The target is a phage tail assembly chaperone from Lactobacillaceae, possibly a single domain of it.

Target sequence: MLKIKLNLLKIKRTILIKGGASNVVKIANLSKFANNVALNQLKLVDANTDDTASLINSSNTMIDSQDAFIGEVEKSLKEVFHLNKKEVDRVMDEVSVPDLMAFVNYVYGRMNGATDEDFEQAPKD

Starting minibinder: SDEILKEAEDLKKRAKKYYDEYQDALKEAEENGDSEEKIEFIKMLIRSQKSLIGKLQDLIDELENN

Folding the sequences together gives this model.
Amino acid sequence: MLKIKLNLLKIKRTILIKGGASNVVKIANLSKFANNVALNQLKLVDANTDDTASLINSSNTMIDSQDAFIGEVEKSLKEVFHLNKKEVDRVMDEVSVPDLMAFVNYVYGRMNGATDEDFEQAPKD
Amino acid sequence: SDEILKEAEDLKKRAKKYYDEYQDALKEAEENGDSEEKIEFIKMLIRSQKSLIGKLQDLIDELENN
């Protein structure tokens, strides 16, 4: 069992999650969706925009990657973190994409042996 | 075609929604005193959405003139 702080989701509690292979795979997959958001921003910079089909395709890929990340977070909140409906709805309504990405990075790091101190040493006030 | 124009307009609308969300996220991050790394990442997201909106607007303008 792994203790996960939910403060990045604006929830003032700690939960226990199973550290078994199923959750490791699900969190690794969620991390891939987060990475795709960043990568598709860079791909758009390099895209050939003189061609209408290429612009439409690159635009769809970038926007869809953001939608897919949000959807995969919502799925993981239910399946890995077992948040209730009110908590899930509030997170999806109130927590920004950058904060959701920070949360995924935190959980991924914790599942791979990082400690809370590795994340609590960020600059303070 | 009319289908390409509709798709470009839909994509622009969706990009503008993310642009507005990231603008709000930047304001919150600055008010909270979040790290320079986080703030710069949000600014990159804003720049990318703005660039996309501009490119899609240029396409829309071109298609409407034909």

All structures and binding effects here are computed, and only experiments could confirm them.

## Step 1: Positions 44 and 55

I'd call Met44Gly with Lys55Arg a predicted loser against the starting design, which remains the template, our best design so far. On the binder's second helix, glycine replaces methionine's packing against target Gln41 with a backbone hydrogen bond. Arg55 stays against target Leu55 and now hydrogen-bonds to target Thr49. However, binder Ser48 loses its bond to target Gln41, and binder Leu52 leaves target Met62. Glycine may loosen the helix.

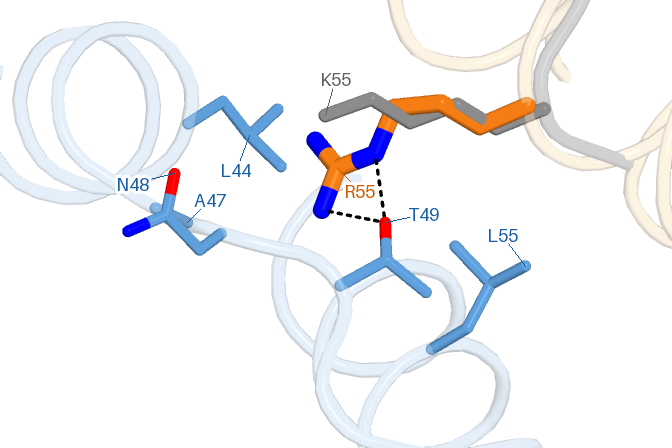
Lys55Arg near target Thr49 and Leu55, with the old side chain gray, the new one orange and target residues blue. Throughout, dashed lines are the polar contacts of just the one model drawn; the text follows the consensus of the predictions, so the two can differ.

## Step 2: Positions 32, 45, 48 and 51

Asn32Arg, Leu45Ser, Ser48Ala and Ser51Ile together are predicted to bind better and become the template. Two previously idle positions engage: Arg32, on the first helix, forms a salt bridge with target Asp99, and Ile51 finds a hydrophobic partner in target Val45. Ala48 still touches target Gln41 but cannot hydrogen-bond through its side chain, while Ser45 and binder Tyr22 now do. No single substitution can take the credit.

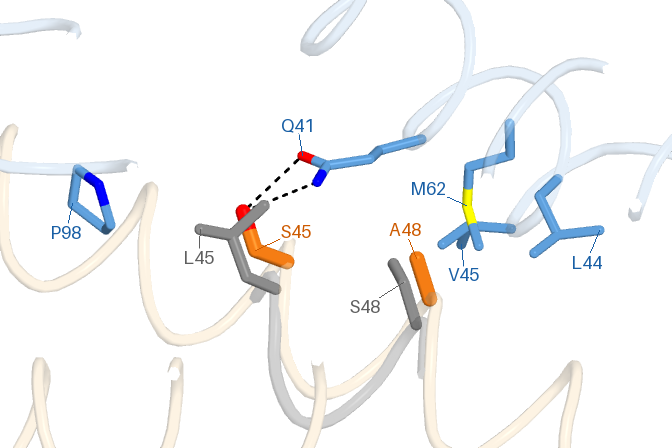
Ser48Ala and Leu45Ser near target Gln41, Leu44 and Val45.

## Step 3: Positions 38, 41 and 48

For Lys38Ala, Phe41Tyr and Ala48Gly, predicted binding is greatly weakened, with no reliable placement on the target. In the template, Lys38 pairs with target Asp99, Phe41 lies against target Ala38 and Met101, and Ala48 meets target Gln41. Removing a charge, adding a hydroxyl at a greasy contact and making the helix more flexible could each contribute.

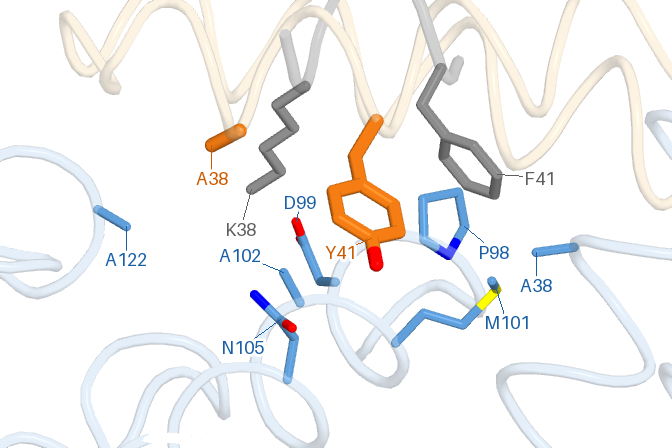
Phe41Tyr and Lys38Ala near target Ala38, Asp99 and Met101.

## Step 4: Positions 4, 28, 34 and 48

I'd call Ile4Met, Glu28Arg, Asp34Tyr and Ala48Ile a heavy predicted loser, leaving the binding arrangement uncertain. Ile4 only grazes target Thr52. Replacing Glu28 and loop residue Asp34 removes negative charges near target Asp99, but also sacrifices Glu28's salt bridge to target Lys10. Branched isoleucine may be too bulky where alanine meets target Gln41.

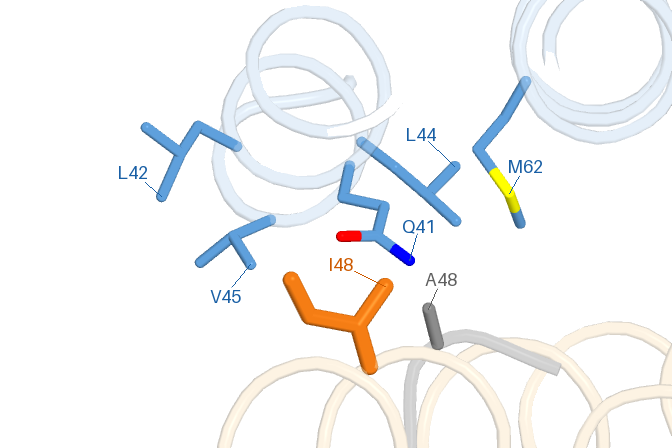
Ala48Ile near target Gln41, Leu44 and Val45.

## Step 5: Positions 8, 11 and 48

Ala8Glu, Leu11Gln and Ala48Leu score as far worse than the template in predicted binding, and no dependable complex emerges. On the first helix, Ala8 brushes target Ile56, while Leu11 covers target Ile56, Ser59 and Asn60. Polar replacements may suit this partly hydrophobic patch poorly, and leucine again adds bulk beside target Gln41.

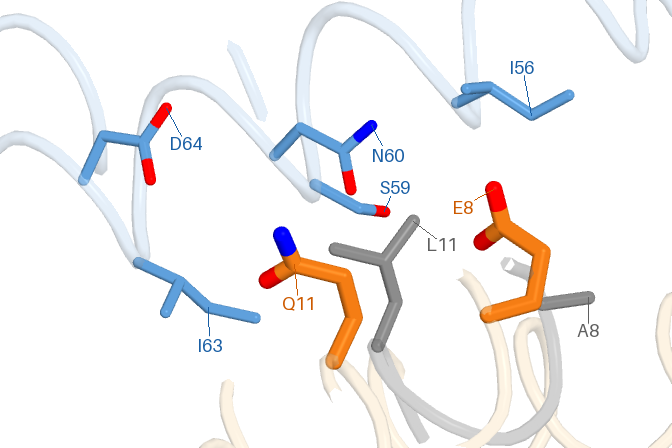
Leu11Gln and Ala8Glu near target Ile56, Ser59 and Asn60.

## Step 6: Positions 11, 14, 34 and 47

With Leu11Asn, Arg14Glu, Asp34Met and Arg47Leu, expected binding drops sharply and the binder's position is unresolved. Arg14 normally forms salt bridges with target Asp64 and Asp67, which would probably repel glutamate. Asparagine also removes Leu11's hydrophobic surface. The other substitutions remove a negative charge near target Asp99 and alter a contact with target Val45.

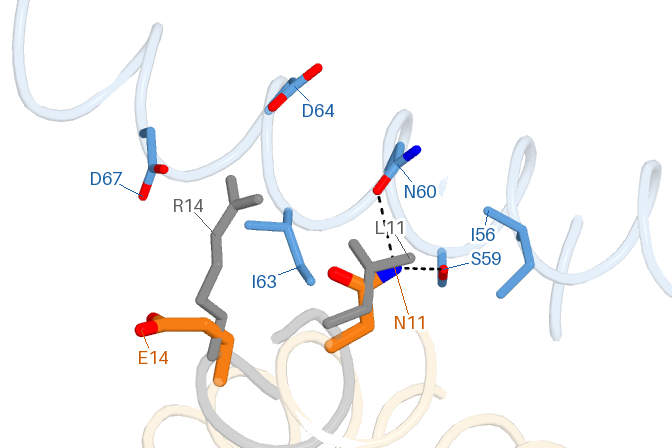
Leu11Asn and Arg14Glu near target Ile56, Asp64 and Asp67.

## Step 7: Positions 7 and 48

I'd call Glu7Val with Ala48Phe a loser by a wide predicted margin. Val7 keeps glutamate's contact with target Ile56 but loses its hydrogen bond to target Asn60. Phe48 reaches target Val45 as well as Gln41, yet binder Tyr22 loses its bond to target Gln41 and its packing against Gln66. The ring may disturb its surroundings, so an added contact need not help.

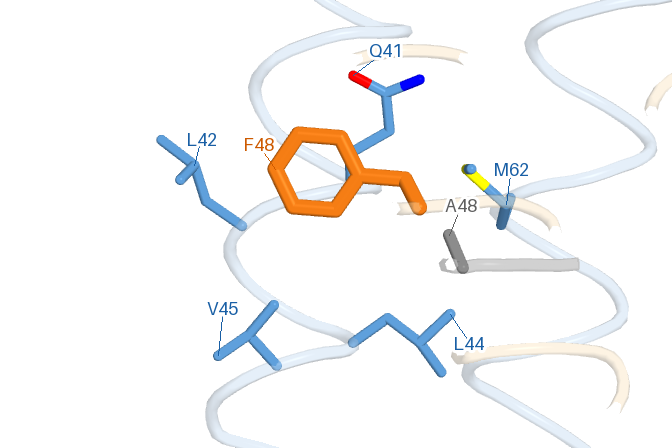
Ala48Phe near target Gln41 and Val45.

## Step 8: Positions 14, 38, 42 and 56

Arg14Tyr, Lys38Val, Ile42Val and Leu56Tyr are predicted to bind far worse, without a trustworthy docked structure. Neutral residues cannot reproduce the salt bridges from Arg14 to target Asp64 and Asp67, or from Lys38 to target Asp99. The side chain against target Pro98 also shrinks at 42, while the one against target Leu55 grows at 56.

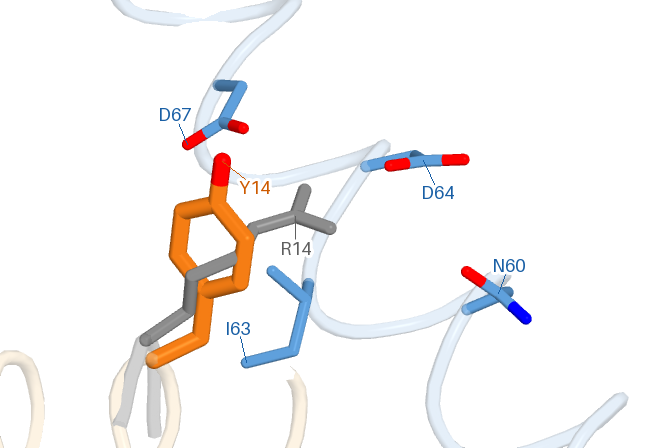
Arg14Tyr, overlaid on the earlier design's pose, near target Ile63, Asp64 and Asp67.

## Step 9: Positions 18, 22, 48 and 56

For Tyr18Gln, Tyr22Leu, Ala48Ser and Leu56Tyr, the computed call is much weaker binding, with no convincing pose. Both original tyrosines combine ring packing with hydrogen bonding. Tyr18 lies against target Ile63, Gln66 and Ile70 and bonds to Asp67. Tyr22 covers target Val97 and Pro98 and bonds to Gln41 and Gln66. Neither replacement offers both abilities. Serine at 48 was tolerated in the starting design, making it a less likely culprit, while Leu56Tyr remains a suspect.

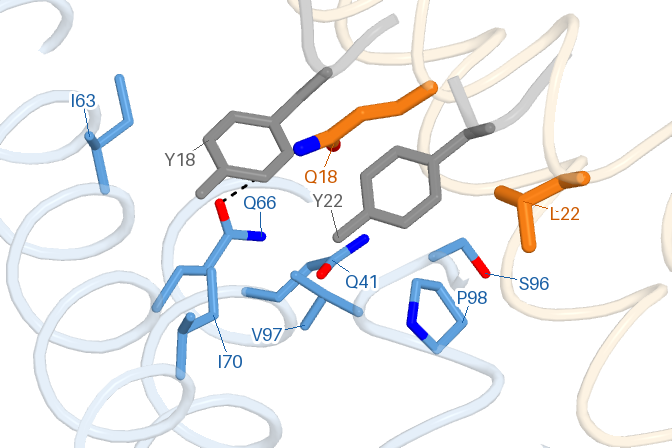
Tyr18Gln and Tyr22Leu near target Gln66, Ile70, Val97 and Pro98.

## Step 10: Positions 18, 44 and 48

I'd call Tyr18Phe, Met44Gln and Ala48Gly a major loser in the predictions. Phe18 still lies against target Gln66 and Ile70 and reaches Val97, but without a hydroxyl it loses the bonds to target Asp67. Positions 44 and 48, previously against target Gln41, now only skim the surface. Binder Gln49 and Ile51 lose contacts too, suggesting a less snug second helix.

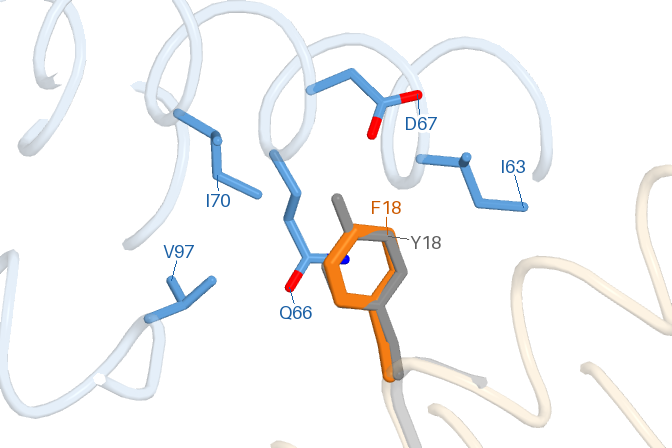
Tyr18Phe near target Gln66, Asp67 and Ile70.

## Step 11: Positions 23, 46 and 59

Gln23Thr, Ile46Val and Leu59Arg improve predicted binding and are carried forward as the template. Positions 23 and 46 make no lasting target contact before or after. Arg59, late in the second helix, keeps leucine's packing against target Thr52 and Leu55. It adds hydrogen bonds to target Thr52 and the loop backbone at Thr49, Asp50 and Asp51. Arginine's long stem and hydrogen-donating tip plausibly explain the gain, though it is not tested alone. Binder Glu28 meanwhile loses its salt bridge to target Lys10.

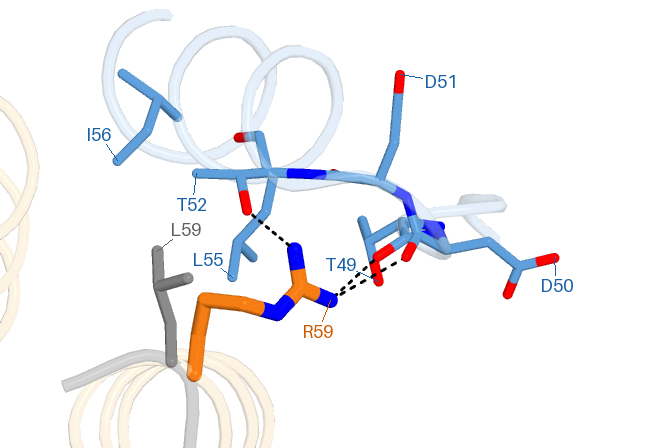
Leu59Arg near target Thr49, Asp50, Asp51 and Thr52.

## Step 12: Positions 4, 18, 45 and 59

With Ile4Thr, Tyr18Trp, Ser45Glu and Arg59Asn, modelled binding falls far below the template's. Thr4 loses a faint contact with target Thr52. Trp18 still bonds to target Asp67, but no longer to its backbone. Glu45 touches target Gln41 without serine's hydrogen bond. Asn59 retains only target Leu55, apparently being too short to reach the loop.

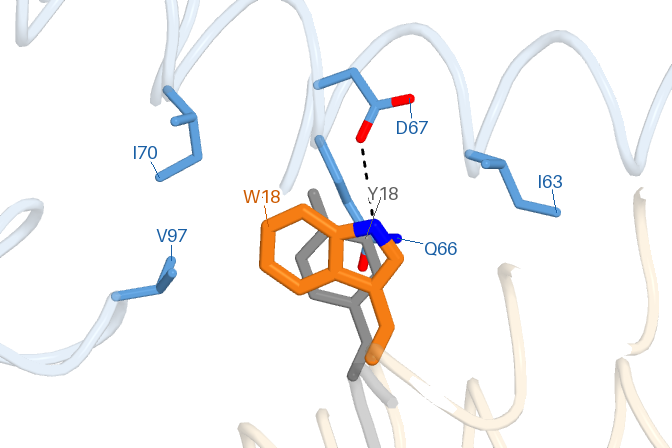
Tyr18Trp near target Gln66, Asp67 and Val97.

## Step 13: Positions 21 and 25

I'd call Glu21His with Ala25Tyr a predicted loser. On the first helix, His21 preserves glutamate's bond to the backbone of target Val97 and adds packing against Ser96 and Val97. Tyr25 extends alanine's contact with target Pro98 to Ser96 and Asp99, hydrogen-bonding to the latter. These richer contacts do not explain the decline.

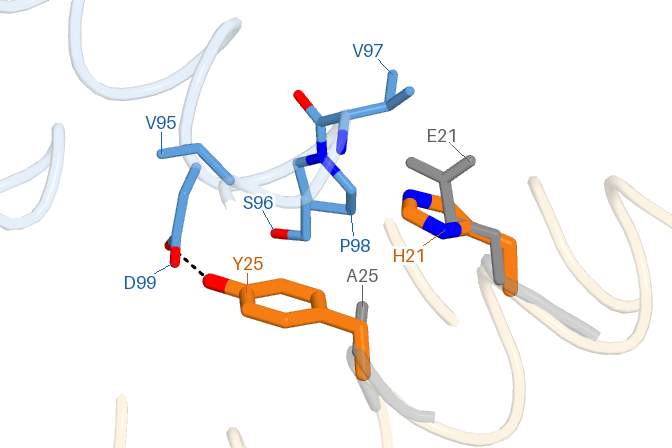
Glu21His and Ala25Tyr near target Ser96, Val97, Pro98 and Asp99.

## Step 14: Positions 38 and 59

Lys38His and Arg59Glu come out far worse than the template in computed binding. His38 touches target Pro98 but trades the salt bridge with target Asp99 for a hydrogen bond. Glu59 keeps target Thr52 and Leu55 but loses the loop backbone. Its carboxylate cannot donate hydrogen bonds to backbone carbonyls and may be unwelcome near target Asp50 and Asp51.

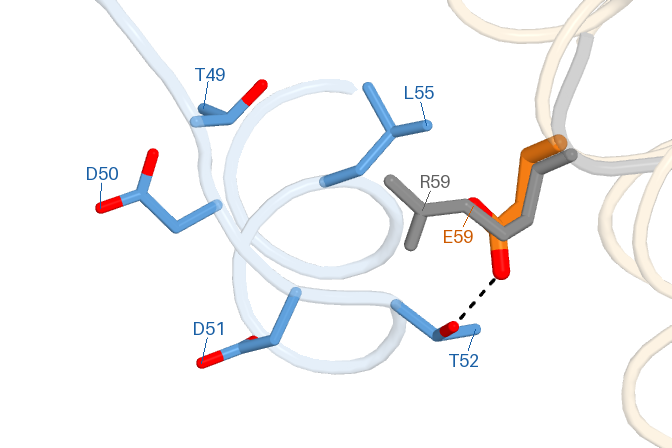
Arg59Glu near target Asp50, Asp51 and Thr52.

## Step 15: Positions 44, 47, 48 and 59

For Met44Trp, Arg47Glu, Ala48Tyr and Arg59Lys, predicted binding is severely weakened. Trp44 loses target Leu42, and Glu47 loses a light touch on target Val45. Tyr48 reaches that valine, but binder Tyr22 and Ser45 lose their bonds to target Gln41, echoing the disruption seen with Phe48. Lys59 keeps the positive charge yet misses the loop backbone, suggesting that arginine's shape matters for those bonds.

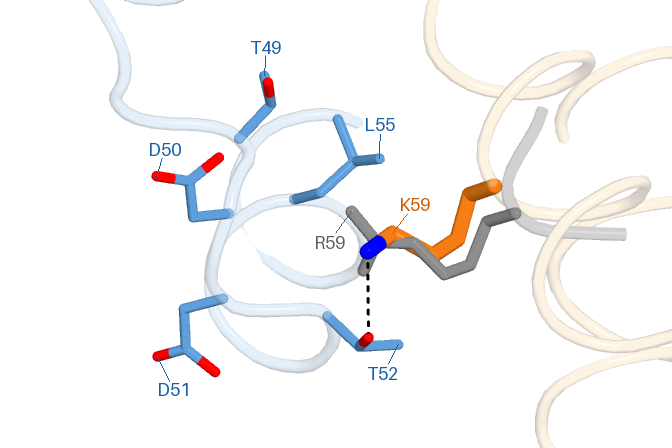
Arg59Lys near target Thr49, Asp50, Asp51 and Thr52.

## Step 16: Positions 7, 21 and 49

I'd call Glu7Asp, Glu21His and Gln49Gly a large predicted loss. The shorter Asp7 no longer reaches target Ile56 or Asn60, and Gly49 forfeits the hydrogen bond to target Gln66. His21 again adds packing around target Val97. Binder Tyr18 exchanges target Asp67 and Ile70 for Gln41 and Met62, hinting at a rearranged interface.

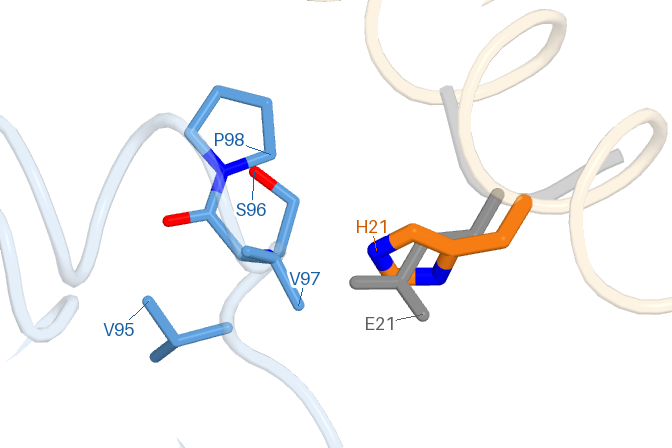
Glu21His near target Ser96 and Val97.

## Step 17: Positions 45 and 52

Ser45Asn and Leu52Ala are predicted to bind better and become the template. Asn45 keeps the hydrogen bond to target Gln41 and adds packing against it. Ala52 retains target Leu44 but gives up Ser59, Met62 and Ile63. Binder Gln49 now touches target Met62, and Glu28 regains target Lys10, although Glu7 loses its bond to target Asn60. A smaller residue at 52 may let the helix settle differently, but the two effects cannot be separated.

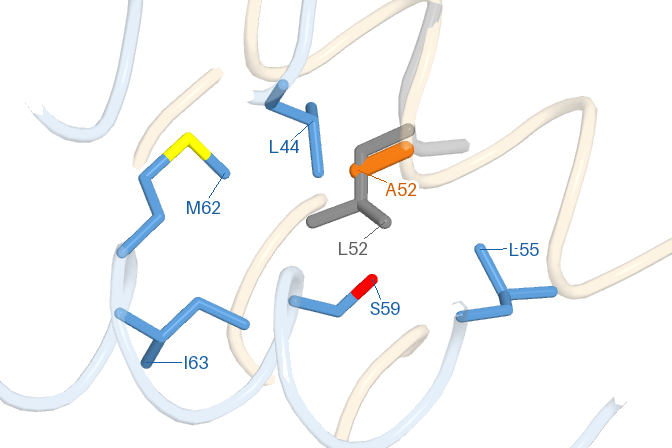
Leu52Ala near target Leu44, Ser59, Met62 and Ile63.

## The resulting design

The best design overall comes from step 17 and carries Gln23Thr, Asn32Arg, Leu45Asn, Ile46Val, Ser48Ala, Ser51Ile, Leu52Ala and Leu59Arg. It is predicted to bind far better than the starting design, with a confidently modelled interface.

Final sequence: SDEILKEAEDLKKRAKKYYDEYTDALKEAEERGDSEEKIEFIKMNVRAQKIAIGKLQDRIDELENN

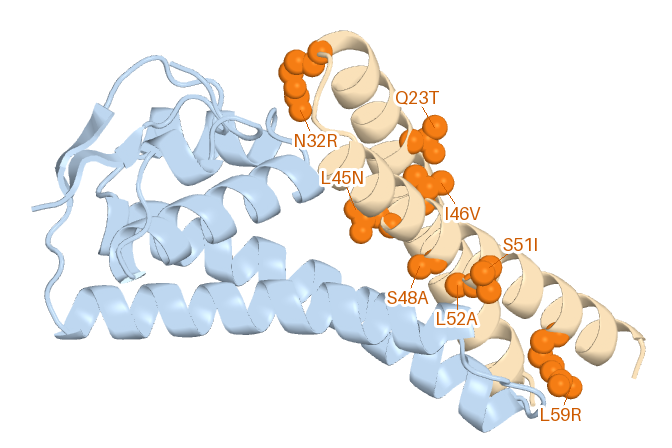
The final complex, with the target pale blue, the binder pale orange and side chains that differ from the start as orange spheres.

## What this target wants

Because substitutions always came in groups, these preferences are inferences. On the binder's first helix, the predictions favor hydrophobic Leu11 against target Ile56 and Ile63, and tyrosines at 18 and 22 for combined packing and hydrogen bonding around target Gln66. They favor positive charges facing acidic sites: Arg14 for target Asp64 and Asp67, and Arg32 and Lys38 for target Asp99.

On the second helix, they favor a compact, neutral hydrogen-bonding residue at 45 and alanine at 48, both beside target Gln41, with Gln49 bonding to target Gln66. Hydrophobic Phe41, Met44 and Ile51 cover target Met101, Leu42 and Val45 respectively, and alanine suffices at 52. Arginine at 59 suits the backbone around target Asp50.

The predictions argue against bulk at 48, glycine within the second helix, polar replacements at 11, loss of the tyrosine hydroxyl at 18, and removal of the positive charges facing the target's aspartates.